The target is the bacterial phosphocarrier protein HPr.

Target sequence: MITKQVYVNIKTGLHARPASYFVDVASKFVSDINISFSGVTVNAKSIIGVLSLSVGEGDQVTLVVDGPDEEEALDALEKILSGEDGLLDNQVG

Starting nanobody, numbered sequentially along the chain: QVQLQESGGGLVQPGGSLRLSCAASGFTFSDYATYWVRQAPEKGLEWVSTISVLFGTKYYKDSVKGRFTVSRDNAKNTLYLQMNSLKPEDAAQYYCAALEADVYTTRKYRGQGTQVTVSS

Modelled complex:
């Protein structure tokens, strides 16, 4: 199990498109993944859950990842939240 | 009541091919992330492939990339794994799995599996 605090560097925060991408990438991994913001913890693989957090740019979230692929999952999700994933920056399509 | 039923396993020679199927009832595959995992005797579960929940992105374990193809037929509510160029190391019980993610919890579904045997 890995726990890490991550600052969100996504101009729109975790809204519909960035939230959908985040959830979709989280769903690759068999590990349990939770995301916390402002005392609320939700399933990172739930689009309803992630949207309900209302995370904005500059907010700090906590990722908790537990499972056989936890390191890979954390690395992938941290890159999305930090703005290092070019797909969100380019708004593919 | 959710059920997953794998089929299509069997005995093949090295280099042979098999196509595994996983029929689902009680839920709609297109609403969940879906996985193939495998377990060889006295080993833990090993991830093989994923179709992601929202965009249907296909991911593969490096050792099967180029040899295995995962697919899903939403009209038949069935997940497939086409396995080509099979090796002795691929021999295992293969399971399909799905994760139903609720806001606070995850329900995990897995079938009983189908045996793949590769022998010279």
């Amino acid at each position: 199990m890995i726990t890490k605090q991550v600052y969100v560097n996504i101009k729109t925060g975790l809204h519909a498109r960035p939230a959908s991408y985040f959830v979709d990438v989280a769903s690759k991994f068999v590990s349990d993944i939770n995301i916390s913001f402002s005392g609320v913890t939700v399933n990172a693989k739930s689009i309803i859950g992630v949207l309900s957090l209302s995370v904005g740019e500059g907010d700090q979230v906590t990722l908790v990842v537990d499972g056989p692929d936890e390191e890979e999952a954390l690395d992938a999700l941290e890159k999305i939240l930090s703005g290092e994933d070019g797909l969100l920056d380019n708004q593919v399509g | 009541q959710v059920q997953l039923q794998e089929s299509g396993g069997g005995l093949v020679q090295p280099g042979g091919s098999l196509r595994l199927s996983c029929a689902a009832s009680g839920f709609t595959f297109s609403d969940y992330a879906t996985y193939w995992v495998r377990q060889a005797p006295e080993k833990g579960l090993e991830w093989v492939s994923t179709i992601s929940v929202l965009f249907g992105t296909k991911y593969y374990k490096d050792s099967v990339k180029g040899r295995f193809t995962v697919s899903r037929d939403n009209a038949k509510n069935t997940l497939y794994l086409q396995m080509n160029s099979l090796k002795p190391e691929d021999a295992a019980q293969y399971y399909c799995a799905a994760l139903e993610a609720d806001v606070y919890t995850t329900r995990k579904y897995r079938g009983q599996g189908t045996q793949v045997t590769v022998s010279s």

Every structure and every effect on binding described here is computed, not measured.

In step 1, Y59A probably impairs binding severely. The binder's Tyr59, in CDR2, rests against target Lys28, and with alanine there the complex can no longer be modelled with confidence. An aromatic ring can cover the long hydrocarbon stem of a lysine, which a methyl group presumably cannot reach. The starting design remains the running best.

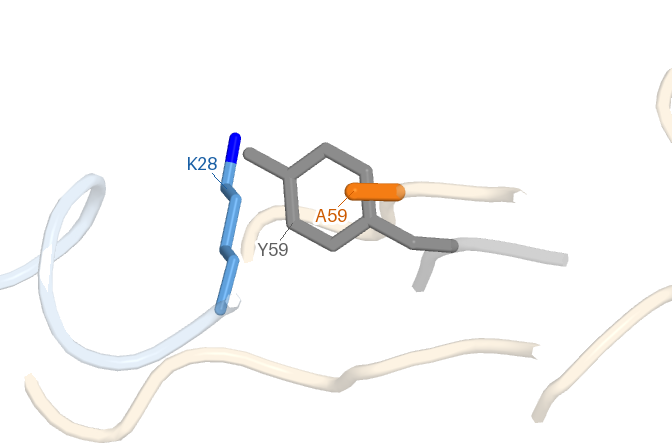
Y59A beside target Lys28, with the old side chain in gray, the new one in orange and the target in blue. Only one of the repeated predictions is pictured each time, with dashes for its possible hydrogen bonds; a bond that most other predictions lack is treated as absent in the text.

In step 2, the L54D/Y59W variant's engagement with the target likely fades sharply. Binder Leu54 lies against target Ser20, Val23 and Asp24, and its backbone hydrogen-bonds to Asp24. The variant has no reliable placement. Aspartate may be repelled by Asp24, and tryptophan may fit poorly against target Lys28, but the two effects cannot be separated.

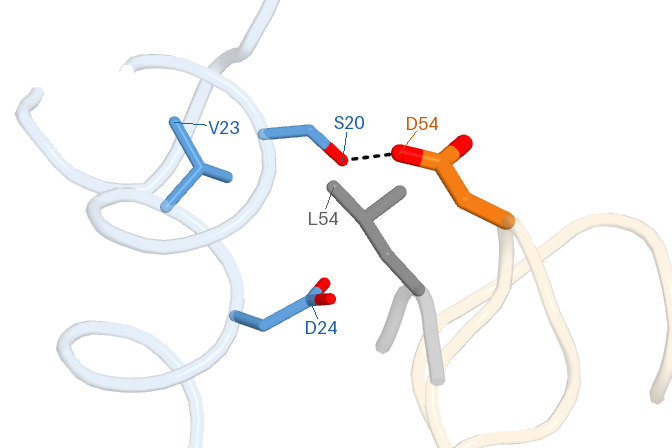
L54D with target Ser20, Val23 and Asp24.

Step 3 tests Y35W/V53I, and the binder is likely far looser than the running best. Binder Tyr35, in CDR1, hydrogen-bonds to the backbone of target Ser27 and Phe29 and touches Val30, while the backbone of binder Val53 bonds to target Asp24 and Ser27. No dependable complex emerges. Losing the tyrosine hydroxyl is a plausible cause, though the larger isoleucine could contribute.

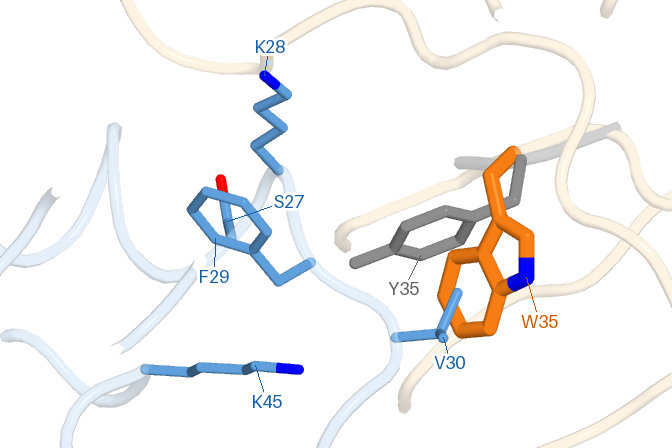
Y35W, overlaid on the earlier pose, near target Ser27, Phe29 and Val30.

With Y59L in step 4, binding is expected to fall far below that of the running best. The contact with target Lys28 gives way to an uncertain arrangement. Since leucine fares poorly just as alanine does, hydrophobicity alone seems insufficient at this position.

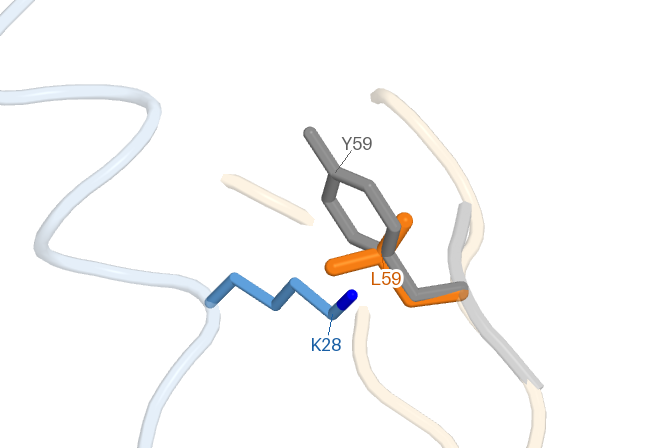
Y59L, overlaid on the earlier pose, beside target Lys28.

Carrying Y35R/G56S in step 5, the binder is predicted to attach much less firmly. Its Gly56 only grazes target Asp24, whereas its Tyr35 bonds to the target backbone. The new contacts cannot be read reliably. A flexible, charged arginine may be a poor substitute for the rigid ring, or serine may disturb CDR2.

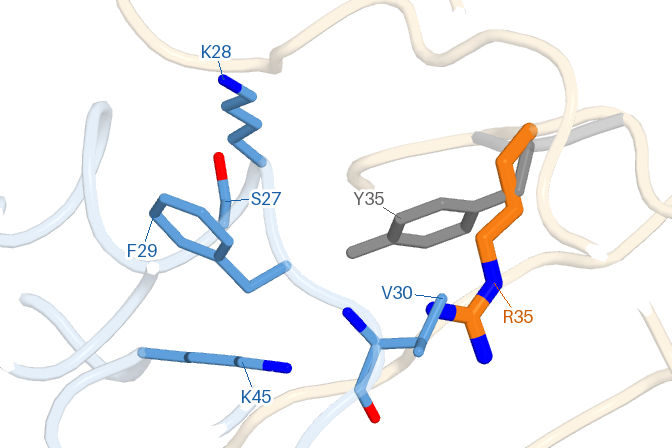
Y35R on the earlier pose, with target Ser27 through Val30 and Lys45.

Engineered into the running best in step 6, Y35D greatly loosens predicted binding and leaves the binder without a settled position. This substitution isolates Tyr35. Aspartate is probably too short to reach the backbone of target Ser27 and Phe29, and it offers no ring to cover Val30.

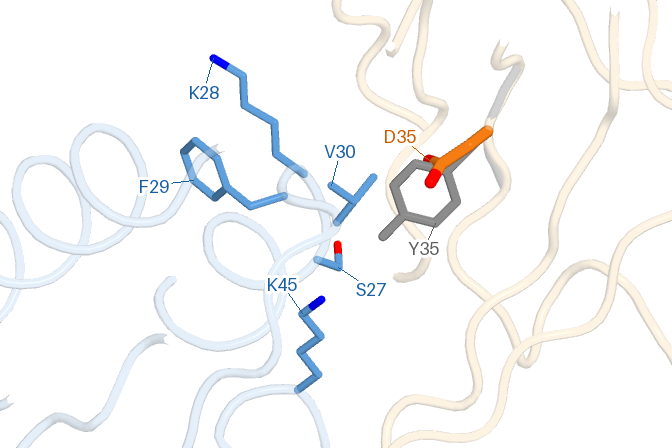
Y35D on the earlier pose, near target Ser27, Phe29 and Val30.

In step 7, S52T probably makes no real difference to binding. Binder Ser52 hydrogen-bonds to target Asp24, and threonine keeps that bond while adding contact with Asp24, Ser27 and Lys28. The shared hydroxyl appears to be what matters. The starting design is retained.

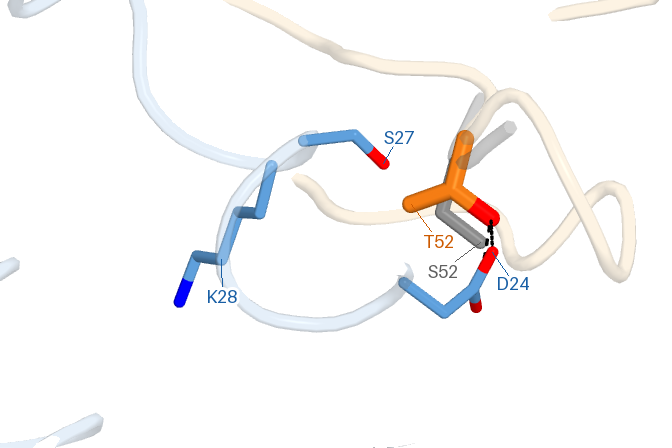
S52T with target Asp24, Ser27 and Lys28.

In step 8, the A33N/T105G variant's engagement with the target likely intensifies greatly. Binder Ala33 simply touches target Ser27, and asparagine adds a hydrogen bond to it. In CDR3, Gly105 keeps the backbone bond that threonine makes to target Asn43.

CDR2 contacts change too. Binder Thr57 and Tyr59 gain hydrogen bonds to target Asp24, while Val53 loses its contacts with Ser27 and Leu54 loses its backbone bond to Asp24. The benefit may come from this reorganized network, and neither substitution can take sole credit. The pair is carried forward as the running best.

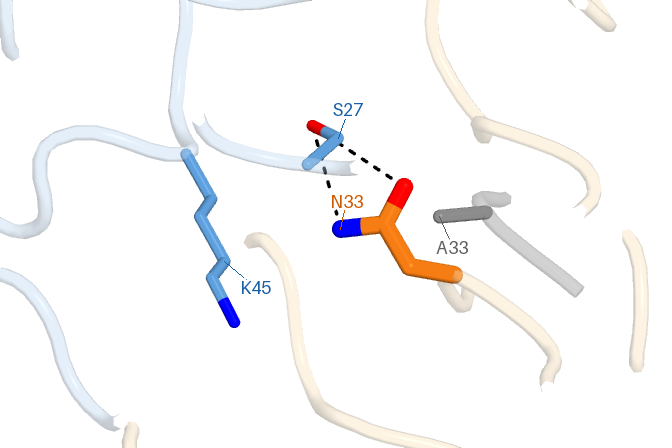
A33N with target Ser27 and Lys45.

Step 9 tests Y35I, giving a binder likely much looser than the running best. Tyr35 here both touches target Phe29 and Val30 and bonds to the backbone of Ser27 and Phe29. Isoleucine yields no trustworthy complex, plausibly because it has neither the reach nor the hydroxyl.

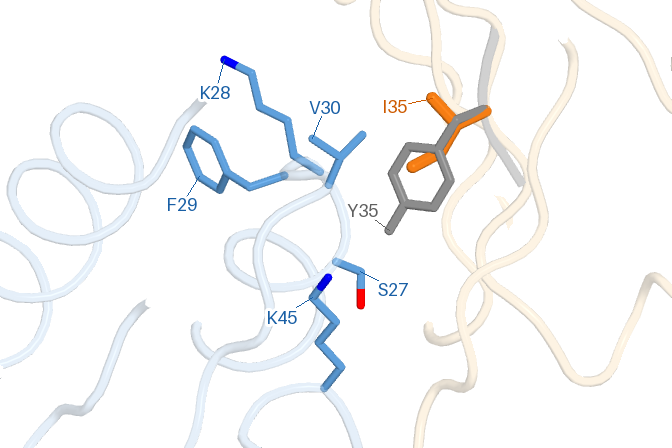
Y35I, superposed on the earlier pose, near target Ser27, Phe29 and Val30.

Once F55A is introduced in step 10, binding is expected to decrease steeply. Binder Phe55 lies across target Ser20 and Asp24, and without its ring the binder's placement becomes uncertain. Broad coverage of this helical surface seems to be needed alongside the hydrogen bonds.

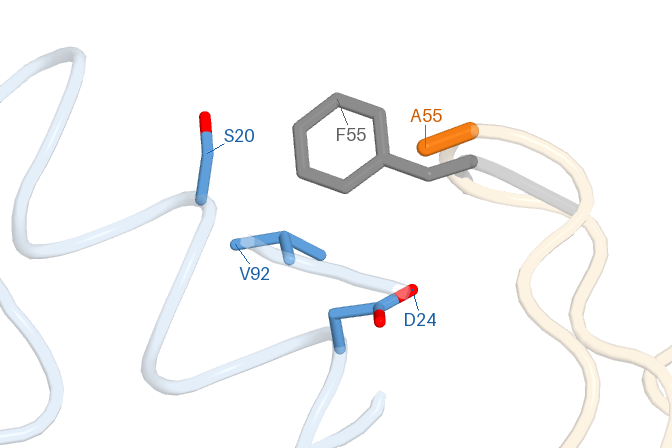
F55A on the earlier pose, with target Ser20, Asp24 and Val92.

Carrying T57K in step 11, the binder is predicted to attach less firmly. Its Thr57 hydrogen-bonds to target Asp24, but lysine hardly meets that residue. An opposite charge nearby does not guarantee a salt bridge, and a short, well-placed hydroxyl apparently serves better.

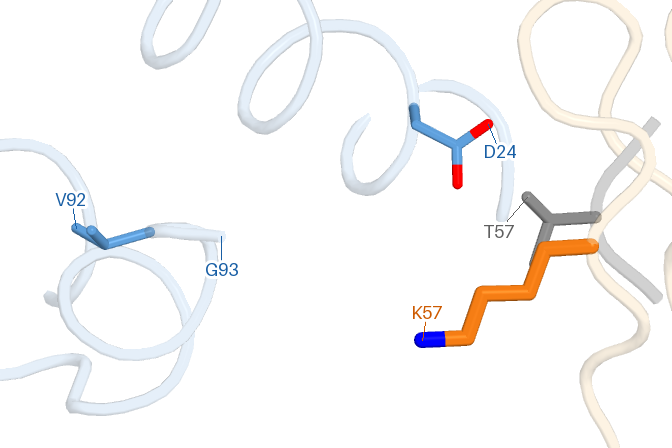
T57K with target Asp24, Val92 and Gly93.

Built into the running best in step 12, Y35I/K108R greatly loosens modelled binding. The substitutions affect both Tyr35's bonds to the target backbone and binder Lys108's salt bridge with target Asp32, and no clear arrangement results. Y35I is already very damaging alone, so this step says little about arginine.

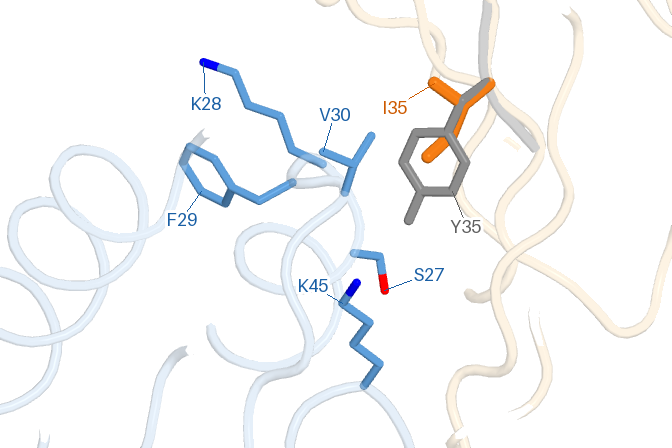
Y35I, overlaid on the earlier pose, with target Ser27 through Val30 and Lys45.

In step 13, N33Y/T50Q probably impairs binding heavily. Binder Asn33 bonds to target Ser27, and binder Thr50 sits against target Lys28 and bonds to its backbone. Both replacements are larger and may crowd the helix, but without a credible complex that remains an inference.

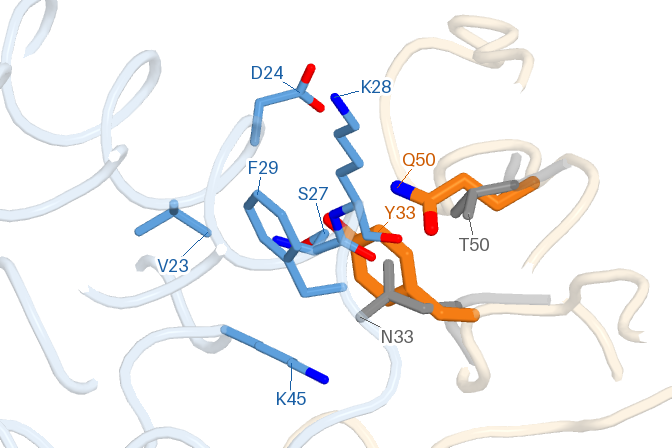
N33Y/T50Q on the earlier pose, near target Asp24, Ser27 and Lys28.

In step 14, the N33D/L99Q variant's hold on the target likely fades drastically. Aspartate replaces the amide facing target Ser27 with a negative charge, while glutamine puts a polar group where binder Leu99 touches target Val30. The variant cannot be placed reliably, and this step alone does not show which change is responsible.

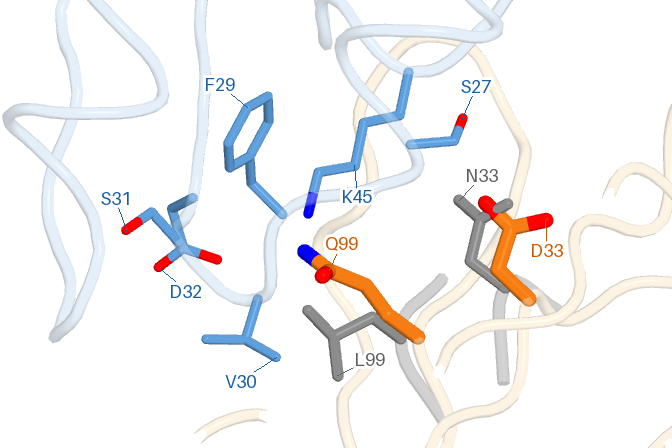
N33D/L99Q on the earlier pose, near target Ser27, Val30 and Lys45.

Step 15 tests N33S, and binding is likely far weaker than in the running best. Asparagine both touches and hydrogen-bonds to target Ser27, whereas serine makes only glancing contact. Polarity without enough length seems inadequate here.

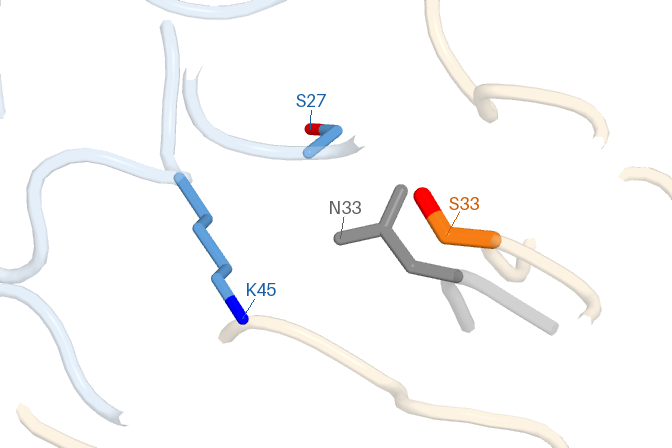
N33S with target Ser27 and Lys45.

With L54I/L99P in step 16, binding is expected to drop far below the running best. Binder Leu54 nestles against target Ser20, Val23 and Ile47, and Leu99 against target Val30. The replacements' contacts are unresolved. Isoleucine's branching may spoil the fit, or proline may distort the base of CDR3.

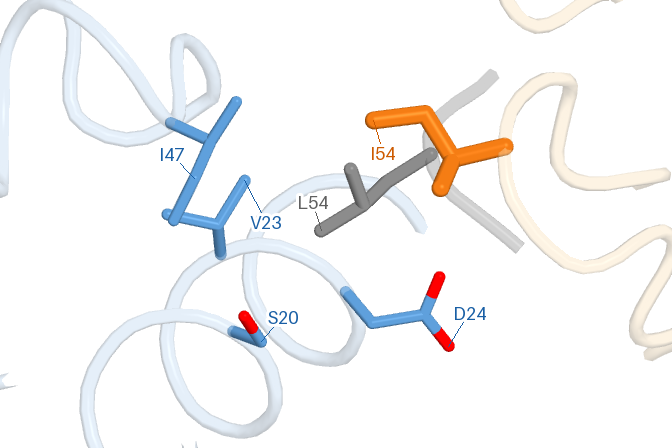
L54I on the earlier pose, with target Ser20, Val23, Asp24 and Ile47.

Carrying L99Q alone in step 17, the binder is predicted to attach more firmly. Where leucine only leans on target Val30, glutamine hydrogen-bonds to that residue's backbone and to target Lys45. Its amide apparently uses polar partners that leucine cannot. Binder Asn33 loses its contacts with target Ser27, yet the variant becomes the running best. This result also points to N33D, alone or in combination, as the liability in step 14.

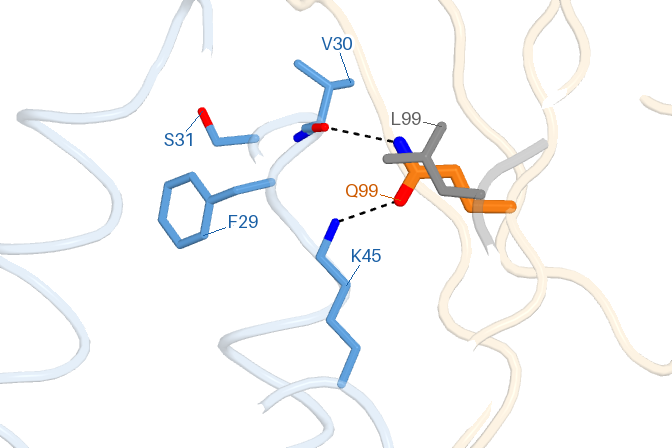
L99Q with target Phe29, Val30, Ser31 and Lys45.

Introduced into the running best in step 18, K108H sharply loosens predicted binding. Binder Lys108 forms a salt bridge with target Asp32, and histidine leaves no well-defined complex. Being shorter and mostly uncharged at neutral pH, it probably cannot sustain that pairing.

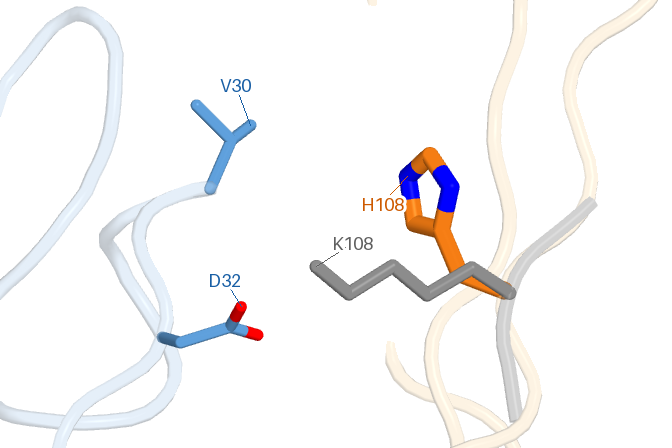
K108H on the earlier pose, with target Val30 and Asp32.

The best design overall is A33N/L99Q/T105G, which has a confidently modelled interface and is predicted to bind far better than the starting nanobody.

Final sequence: QVQLQESGGGLVQPGGSLRLSCAASGFTFSDYNTYWVRQAPEKGLEWVSTISVLFGTKYYKDSVKGRFTVSRDNAKNTLYLQMNSLKPEDAAQYYCAAQEADVYGTRKYRGQGTQVTVSS

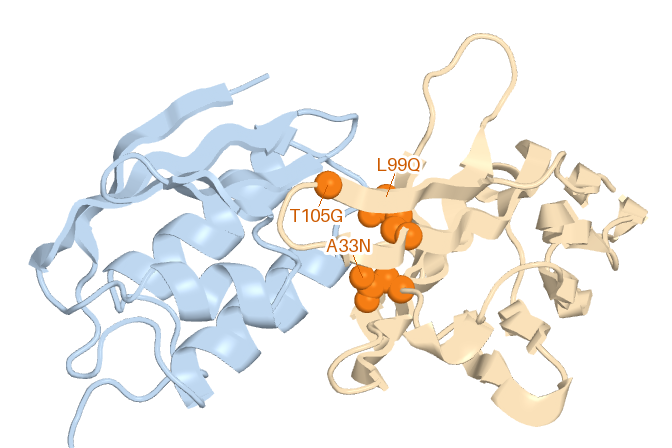
The final complex, with the target in pale blue, the binder in pale orange and the side chains that differ from the start as orange spheres.

The predictions favor a binder that surrounds target Asp24 with hydroxyl groups, supplied by serine or threonine at 52, Thr57 and Tyr59. Binder Leu54 and Phe55 cover the adjacent helix surface, while Trp47, Thr50 and Tyr59 lie against target Lys28. Tyrosine is preferred at 35, where it combines a bond to the target backbone with contact at Phe29 and Val30. Asparagine is favored at 33, although the final contacts do not explain why.

In CDR3, the predictions favor glutamine at 99 to bridge target Val30 and Lys45, and lysine at 108 to pair with target Asp32. Binder Asp102, Val103, Gly105 and Thr106 all hydrogen-bond to target Asn43, and Val103 also covers target Val42, Ile48 and Gly49, though none of these binder positions is tested alone.

The changes to avoid, by these predictions, are removing the rings at binder positions 35, 55 or 59, putting serine or aspartate at 33, trading the hydroxyl at 57 for lysine, and replacing Lys108 with histidine.